Researcher: The target is a magnesium transporter from Verrucomicrobiota: MPSLDHPEDRPHPFVYFIKIRNHSNERVCIQGRKWLVHEDATDDVIVVEGDGVVGQTPNLGPGEEFSYNSYHVTRGSGHAEGAFFGLTENGRRIVVRIPRFIMKLPEWA

The starting nanobody, numbered sequentially along its chain, is: QVQLQESGGGLVQAGGSLRLSCAASGSSVRSYEMGWYRQAPGKEREFVAGINIVGLTNYADSVKGRFTISRDNDTVYLQMNSLKPEDTAVYYCAAGRPRGLGGFNDMDYWGQGTQVTVSS

The predicted pose of the binder on its target:
């Protein structure tokens, strides 16, 4: 049976994997990211933004891809959305949006 | 207040191997993302490898398949195999608050560095 100590006080890491593929005919450099994380219990929005993606700025030619893993630690269920920011070789700014995804705690967690 | 001390650097011939260690001290060091970075003379510091708080790893493309980051309690290692002269640099251990969400970008604590020199 589950313990009666305080399981809701324990952080829960959600692990995820991202693949960024360049479907354009231009070389692009991914320079940063922004994440919005919505936690159900508080209605607060956690904002994380900055330069780089897992310590790197991938430079992707047409058809090339960059993959990485990361995580988010949360106390409860919610959802996340994000975007990558970059430049084409001609200096044009781009935004690559990530579809919203749901984070649910297991029932017994 | 995390303190980091690298060791294990040195001179090695191309094709050789070297294992770097990073001793971390301070409260709750296991709760940090840990990484290795390197800087060659005249170049910007670059990411080499990172290990996050759930034990998953990320590597720069230039070292994939040759380098392995690992962690044992308060010590982080970088096993470097098939070394090339291009790997010559000062290697820094770094620790960052577990921000996640594509981390390893803004590390909070840095070691003093250890020199790795790969001769041809």
């Amino acid at each position: 049976m589950p313990s009666l100590d305080h399981p809701e006080d324990r952080p829960h890491p959600f692990v995820y994997f991202i693949k960024i593929r360049n479907h354009s005919n231009e070389r692009v450099c991914i320079q940063g990211r922004k994440w919005l994380v919505h936690e159900d219990a508080t209605d607060d929005v956690i904002v994380v933004e900055g330069d780089g993606v897992v310590g790197q700025t991938p430079n992707l030619g047409p058809g090339e891809e960059f993959s990485y893993n990361s995580y988010h630690v949360t106390r409860g269920s919610g959802h996340a959305e994000g975007a990558f920011f970059g430049l084409t070789e001609n200096g044009r700014r781009i935004v690559v949006r990530i579809p919203r995804f749901i984070m649910k705690l297991p029932e017994w967690a | 207040q995390v303190q980091l001390q690298e060791s294990g650097g040195g001179l090695v011939q191309a094709g050789g191997s070297l294992r770097l260690s990073c001793a971390a001290s301070g409260s709750s060091v296991r709760s940090y993302e840990m990484g290795w970075y390197r800087q060659a003379p005249g170049k910007e510091r670059e990411f080499v490898a990172g290990i996050n708080i759930v034990g998953l790893t990320n590597y720069a493309d230039s070292v994939k398949g040759r380098f392995t980051i690992s962690r044992d309690n308060d010590t982080v290692y970088l096993q470097m195999n098939s070394l090339k002269p291009e790997d010559t640099a000062v290697y820094y251990c770094a620790a960052g608050r577990p921000r996640g969400l594509g981390g390893f970008n803004d590390m909070d604590y840095w070691g003093q560095g250890t020199q790795v020199t790969v001769s041809s």

Modeller: All structures and changes in binding here are computed from modelled interfaces rather than measured.

Researcher: The first mutant of the binder is Ile53Pro/Asn105His. Ile53 in CDR2 rests on target Tyr71, while Asn105 in CDR3 lies against target Asp51 and Gly52 and hydrogen-bonds to that loop's backbone. How does it fare?

Modeller: It ranks worse than the start. Pro53 still meets Tyr71, and His105 touches more of the loop, so the side-chain contacts offer no clear explanation. Binder Gly100 does lose a backbone hydrogen bond to Tyr71.

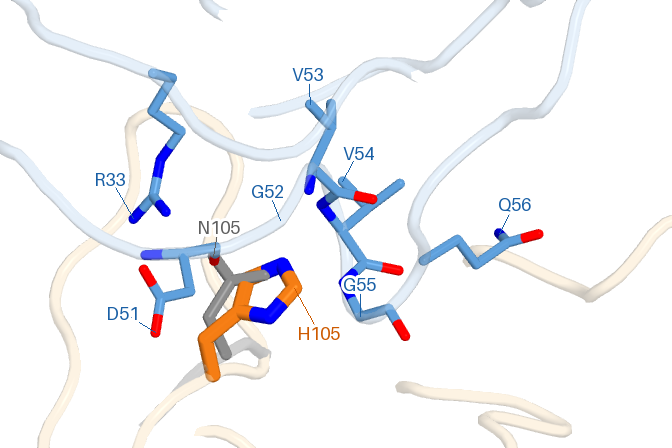
Asn105His beside target Asp51 to Gln56, with the old side chain gray, the new one orange and target residues blue. Each close-up shows one of several predicted models, with close polar atoms joined by dashes; only those that persist from model to model count as bonds in the text.

Researcher: What about Asn105Trp alone, replacing the asparagine that bonds to target Val53 and Gly55?

Modeller: Predicted affinity decreases. Tryptophan spreads along the loop to target Gln56 and Thr57 but makes neither hydrogen bond. In this setting, the extra surface apparently fails to compensate.

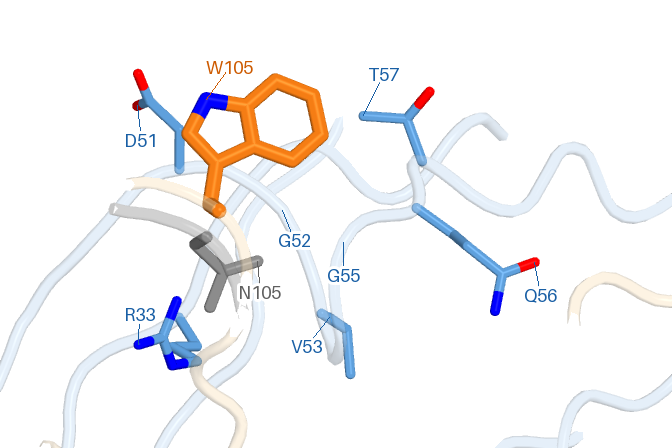
Asn105Trp with target Asp51, Gly52, Gly55, Gln56 and Thr57.

Researcher: Leu101Ala changes a CDR3 residue nestled among target Tyr16, Trp35, Val48 and His72. What happens?

Modeller: This is a better predicted binder and becomes the working design. Alanine still reaches Trp35 and Val48, and its backbone keeps hydrogen bonds to target Arg33, Ser70 and Tyr71. A methyl group may fit this site with less crowding.

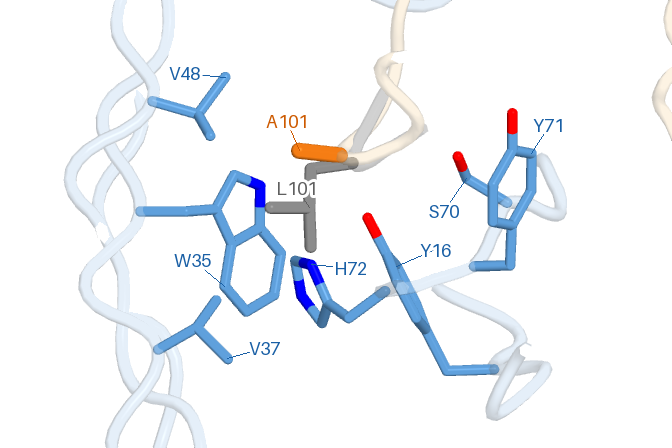
Leu101Ala among target Tyr16, Trp35, Val48 and His72.

Researcher: Next is Asn58Leu/Arg99Val/Asn105Tyr. Asn58 in CDR2 touches target Val54 and bonds to the backbone of target Asn69. In CDR3, Arg99 grazes target Tyr71, and Asn105 bonds to target Asp51 and Gly55.

Modeller: It is predicted to bind more weakly. The binder shifts, and its framework Phe47 leaves target Gly55 and Gln56. Val99 gains a backbone bond to Tyr71, but Leu58 only brushes Val54 and Tyr105 finds no stable partner. Losing the amides' hydrogen bonds may contribute.

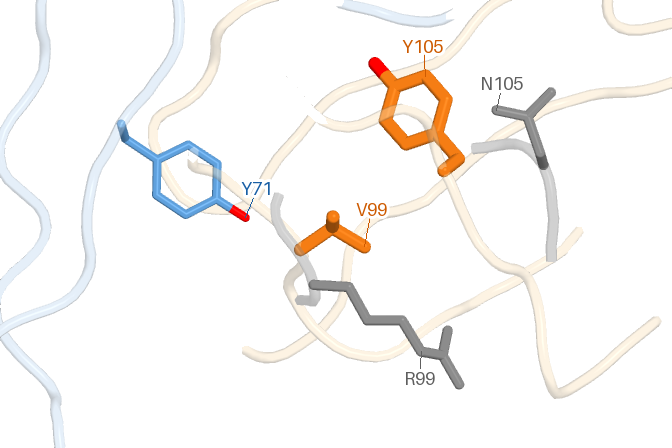
Asn105Tyr and Arg99Val with target Tyr71, the old binder overlaid on the new pose.

Researcher: And Gly102Ser/Gly103Asp? These CDR3 glycines bond through their backbones, the first to target Tyr16, Arg33, Ser70 and Val54, the second to target Val54 and Gly55.

Modeller: The pair ranks worse. Asp103 forms a salt bridge with Arg33, but Ser102 keeps only Ser70, and binder Ala101 loses target Arg33 and Trp35. One or both new side chains probably disturb the close approach of the backbone.

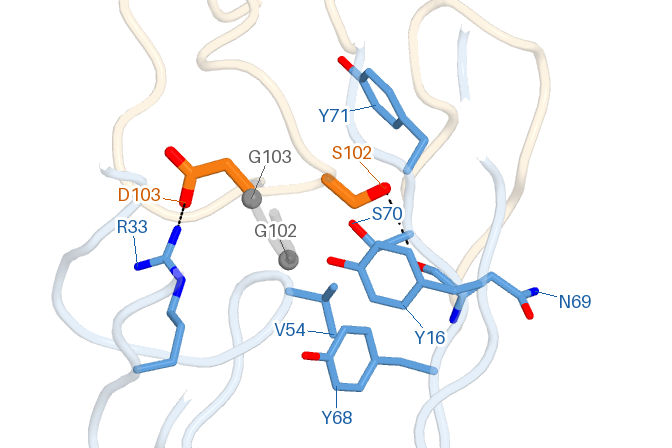
Gly102Ser/Gly103Asp near target Tyr16, Arg33, Val54 and Ser70.

Researcher: In CDR1, Glu33 both leans on target Tyr71 and hydrogen-bonds to it. What does Glu33Leu do?

Modeller: It gives a poorer predicted binder. Leucine retains the packing but cannot make the hydrogen bond, and several CDR3 backbone bonds disappear too. That suggests the tyrosine is best served by a polar partner here.

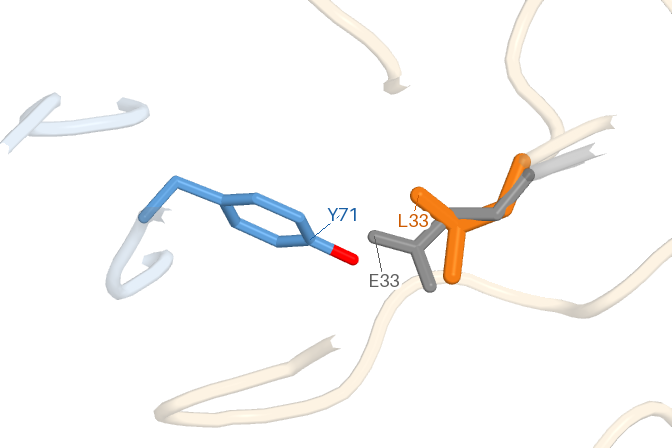
Glu33Leu beside target Tyr71.

Researcher: Ile53Thr alters another residue lying against target Tyr71. What is the result?

Modeller: Modelled affinity decreases. The smaller, more polar threonine hardly reaches the ring, and binder Thr57 loses its backbone bond to target Asn69. Binder Val54 now touches Tyr71, but seemingly cannot replace the isoleucine's hydrophobic cover.

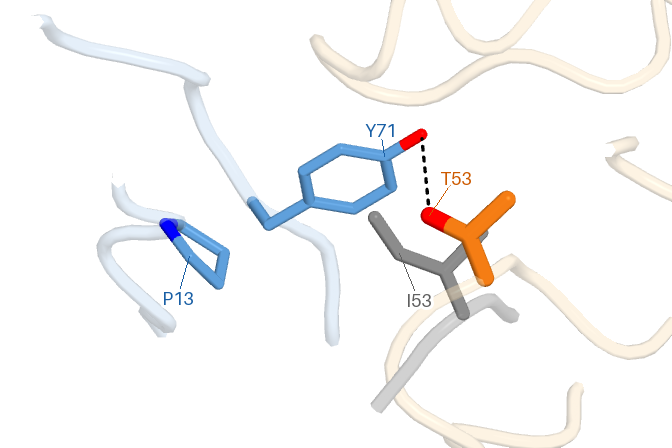
Ile53Thr with target Pro13 and Tyr71.

Researcher: Consider Arg30Ser/Gly103Asp/Asn105Ser. Arg30 in CDR1 has no lasting contact, whereas Gly103 and Asn105 both bond to the target loop around Gly55.

Modeller: That ranks far worse. No reliable binding arrangement emerges, so there are no new contacts to interpret. Asp103 has now appeared in two poorer mutants, though never by itself.

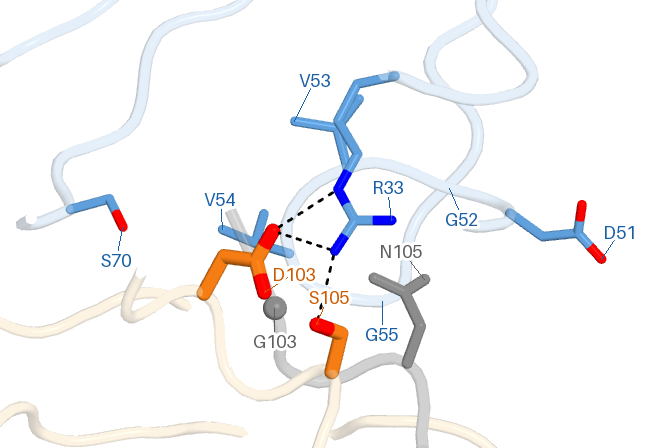
Asn105Ser and Gly103Asp with target Arg33 and Asp51 to Gly55.

Researcher: What of Thr57Pro/Gly100Ser? Thr57 in CDR2 bonds to target Asn69 and Gly100 in CDR3 to target Tyr71, each through its backbone.

Modeller: It is predicted to bind more tightly, and both swaps join Leu101Ala in the working design. Pro57 preserves the Asn69 bond, while Ser100 meets target His72 and bonds to the backbone of target Val73. Binder Arg99 picks up a backbone bond to Tyr71, although some others vanish. Proline may stiffen CDR2 and serine may add an anchor, but their contributions cannot be separated.

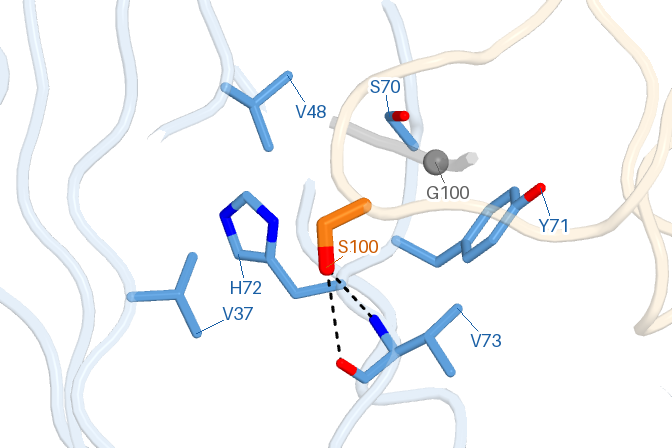
Gly100Ser near target Tyr71, His72 and Val73.

Researcher: Ser31Thr/Tyr59Phe/Ser100Tyr replaces that serine beside target His72 and Val73. Ser31 in CDR1 has no regular partner, and Tyr59 in CDR2 just skims target Gln56. How does it compare?

Modeller: It ranks worse. Tyr100 reaches target Arg10, Ile46 and Val73, but binder Glu33 and Arg99 lose their bonds to target Tyr71, and Ala101 its bond to target Arg33. Accommodating the ring may displace these anchors, though the other swaps could matter.

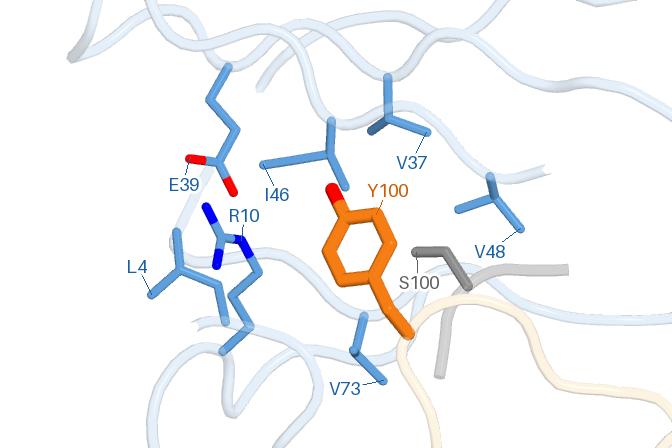
Ser100Tyr with target Arg10, Ile46 and Val73.

Researcher: Then comes Ser31Lys/Ala101Pro. Ser31 is still unengaged, while Ala101 touches target Trp35 and Val48 and makes backbone bonds to target Arg33 and Tyr71.

Modeller: Weaker binding is predicted. Lys31 stays unengaged. Pro101 keeps the hydrophobic contacts but loses both bonds, and binder Ser100 bonds to target His72 instead of Val73. Proline's constrained backbone and missing amide hydrogen are plausible causes.

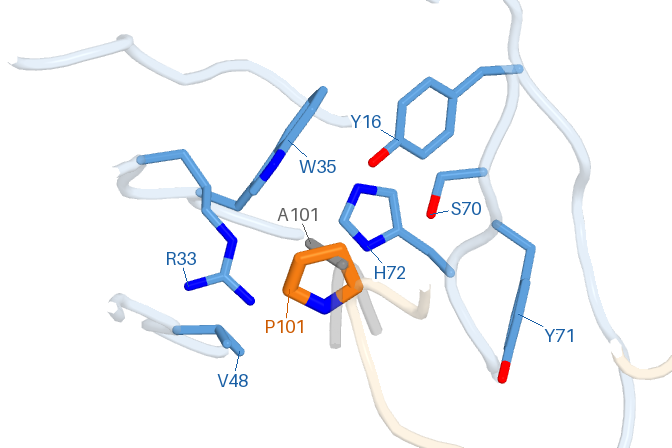
Ala101Pro among target Arg33, Trp35, Val48, Tyr71 and His72.

Researcher: And Ala101Trp alone, at that same site against target Trp35 and Val48?

Modeller: Computed affinity decreases. Tryptophan touches only Val48 and gives up alanine's backbone bonds. Together with the leucine comparison, this suggests that bulk here keeps CDR3 from seating well.

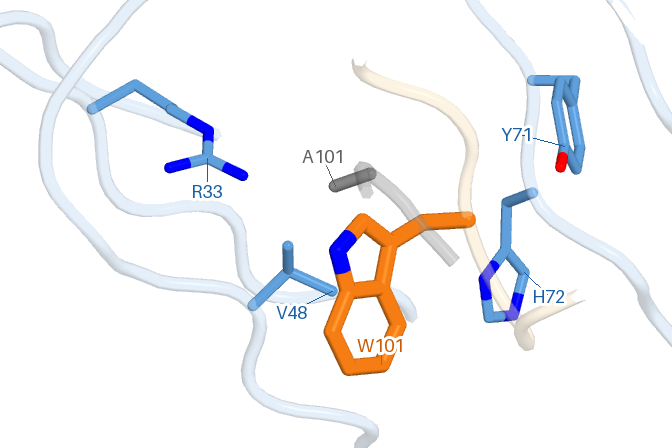
Ala101Trp with target Arg33, Val48, Tyr71 and His72, the old binder overlaid on the new pose.

Researcher: How about Ile53Tyr/Gly102Leu/Phe104Pro? Ile53 now contacts target Pro13 and Tyr71, Gly102 grazes target Arg33, and Phe104 in CDR3 covers target Val54.

Modeller: This is a much poorer predicted binder. Tyr53 keeps both partners, but the binder shifts, with Leu102 and Pro104 making only glancing contact around target Gly55. Binder Ala101 loses target Arg33, Trp35 and Tyr71. Distortion of CDR3 seems likely, without singling out one swap.

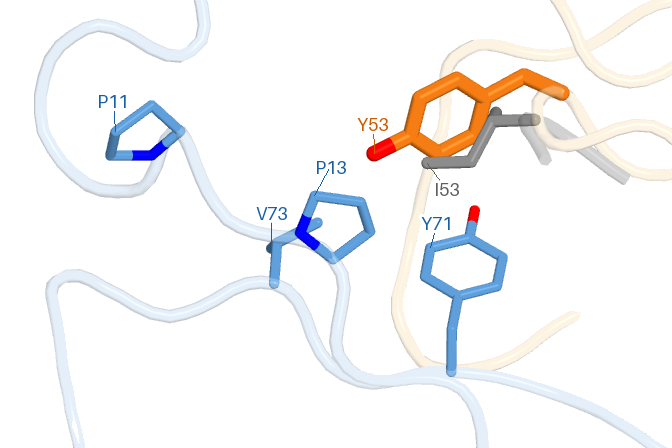
Ile53Tyr near target Pro13 and Tyr71.

Researcher: Gly103 now lightly touches target Val54, Gly55 and Ser70. What follows from Gly103Tyr?

Modeller: Predicted affinity decreases sharply. The ring lies against target Arg33 and Val54, while binder Asn105 loses its contact with target Gly52. Those changes hardly explain so large a drop. The loop may need glycine's small size or backbone freedom.

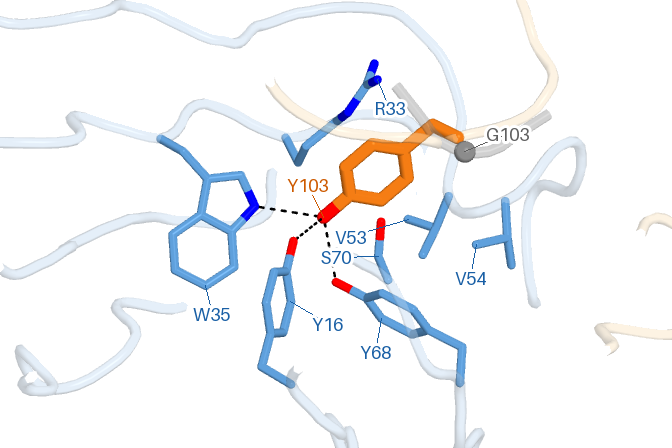
Gly103Tyr with target Arg33, Val54 and Ser70.

Researcher: Pro98Leu changes a CDR3 proline at the fringe of target Tyr71 and Val73. Where does it rank?

Modeller: Worse than the working design. Leucine settles against Tyr71, but binder Asn52 and Ile53 come off that ring, and binder Val54 leaves target Pro13. It appears to gain its contact at CDR2's expense.

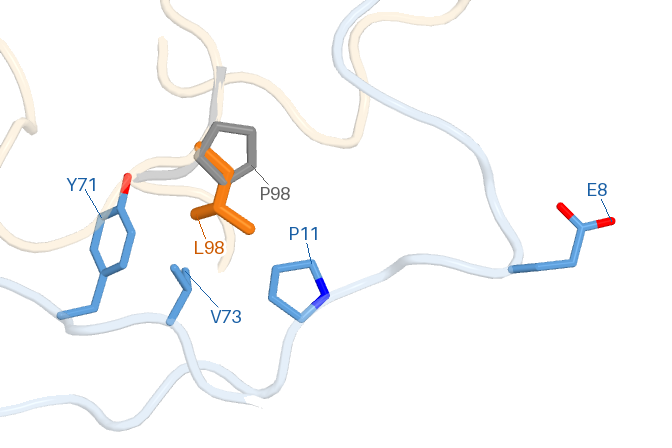
Pro98Leu beside target Tyr71 and Val73.

Researcher: What about Ser28Pro, at a CDR1 position without persistent target contact?

Modeller: Predicted affinity is essentially unchanged, and the swap is not kept. Proline does not engage the target either, which probably explains the tolerance.

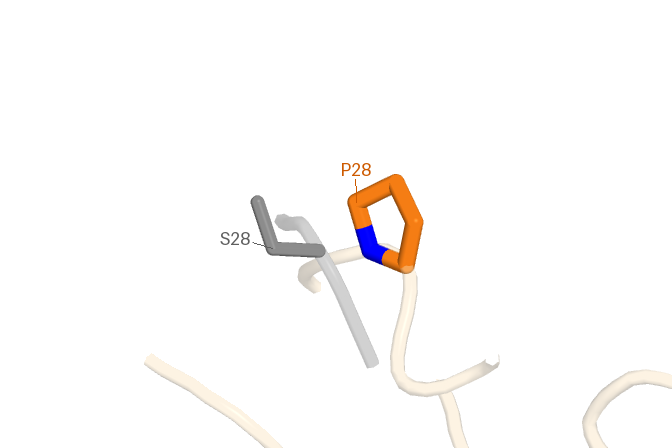
Ser28Pro, the old binder overlaid on the new pose, with no target residue near enough to draw.

Researcher: Gly103Tyr/Phe104Tyr changes the glycine skimming target Val54, Gly55 and Ser70, plus the phenylalanine on that same Val54. What happens?

Modeller: It is predicted to bind far more weakly. Tyr104 stays on Val54, and Tyr103 contacts target Arg33 and Val48 and bonds to target Trp35. Binder Ala101, however, loses Arg33 and Trp35. Since Gly103Tyr alone also ranks far worse, losing the glycine is the likely cause.

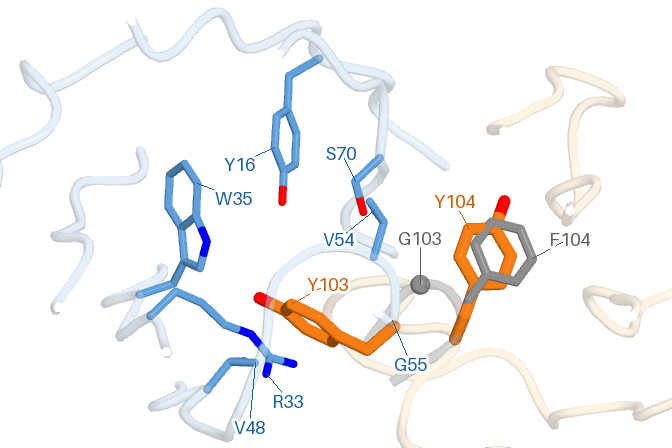
Gly103Tyr/Phe104Tyr with target Arg33, Trp35, Val48 and Val54.

Researcher: And Glu33Asp/Gly102Arg/Asn105Trp? Glu33 bonds to target Tyr71, Gly102 brushes target Arg33, and Asn105 touches target Gly52 while bonding to target Val53 and Gly55.

Modeller: Predicted affinity increases, and all three enter the working design. Asp33 maintains the Tyr71 bond, Arg102 pairs backbone to backbone with target Val54, and Trp105 has no consistent contact. Binder Gly103 and Phe104 gain backbone bonds to target Gly55 and Asp51 respectively, although binder Asn58 and Phe104 no longer lean on target Val54.

The gain may come from this rearranged backbone pairing. Asn105Trp alone ranks worse in the starting design, so either its effect depends on its neighbours or the other swaps outweigh it.

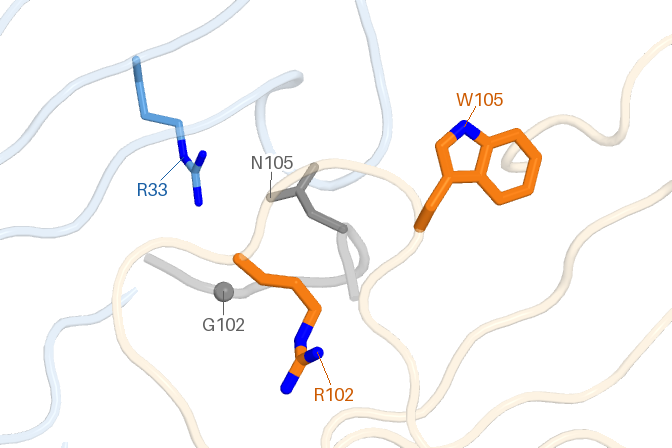
Asn105Trp and Gly102Arg with target Arg33, the old binder overlaid on the new pose.

Researcher: Which design is best overall?

Modeller: That last one, carrying Glu33Asp/Thr57Pro/Gly100Ser/Leu101Ala/Gly102Arg/Asn105Trp. It ranks far better than the start, and its interface is predicted with confidence.

Its sequence is: QVQLQESGGGLVQAGGSLRLSCAASGSSVRSYDMGWYRQAPGKEREFVAGINIVGLPNYADSVKGRFTISRDNDTVYLQMNSLKPEDTAVYYCAAGRPRSARGFWDMDYWGQGTQVTVSS

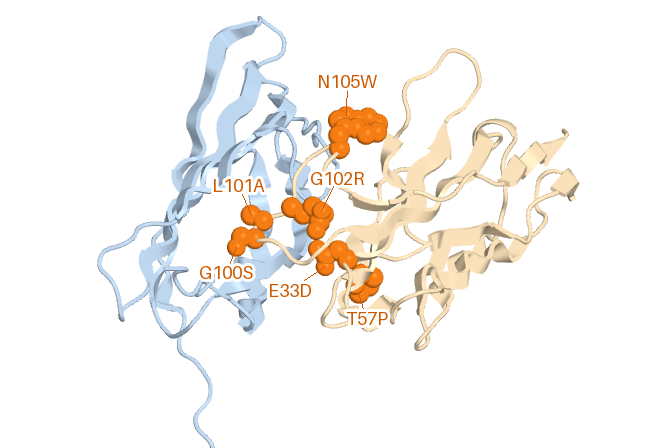
The whole final complex, with the target pale blue, the binder pale orange and side chains that differ from the start as orange spheres.

Researcher: So what does this target want from a binder?

Modeller: The predictions favor surrounding target Tyr71, with a hydrogen-bonding carboxylate at binder position 33 and packing from Asn52, Ile53 and Pro98. Hydrophobic binder Val54 and Leu56 cover target Pro13, Val15 and Phe17. Binder Pro57 and Asn58 bond to target Asn69, and framework Phe47 rests on target Gly55 and Gln56.

In CDR3, they favor a backbone lying close enough to hydrogen-bond with the target's Tyr71 strand and its Asp51 to Gly55 loop. The clearest preferences are alanine at 101 and glycine at 103. The best design also has a small polar serine at 100, arginine at 102 and an aromatic ring at 104, though none is tested alone. The preference at 105 may depend on the rest of the loop.

They disfavor bulk at 101 or 103, leucine at 33 or 98, and threonine at 53. A larger side chain often finds new contacts on this target yet ranks worse, so each gain should be weighed against the backbone bonds and packing lost nearby.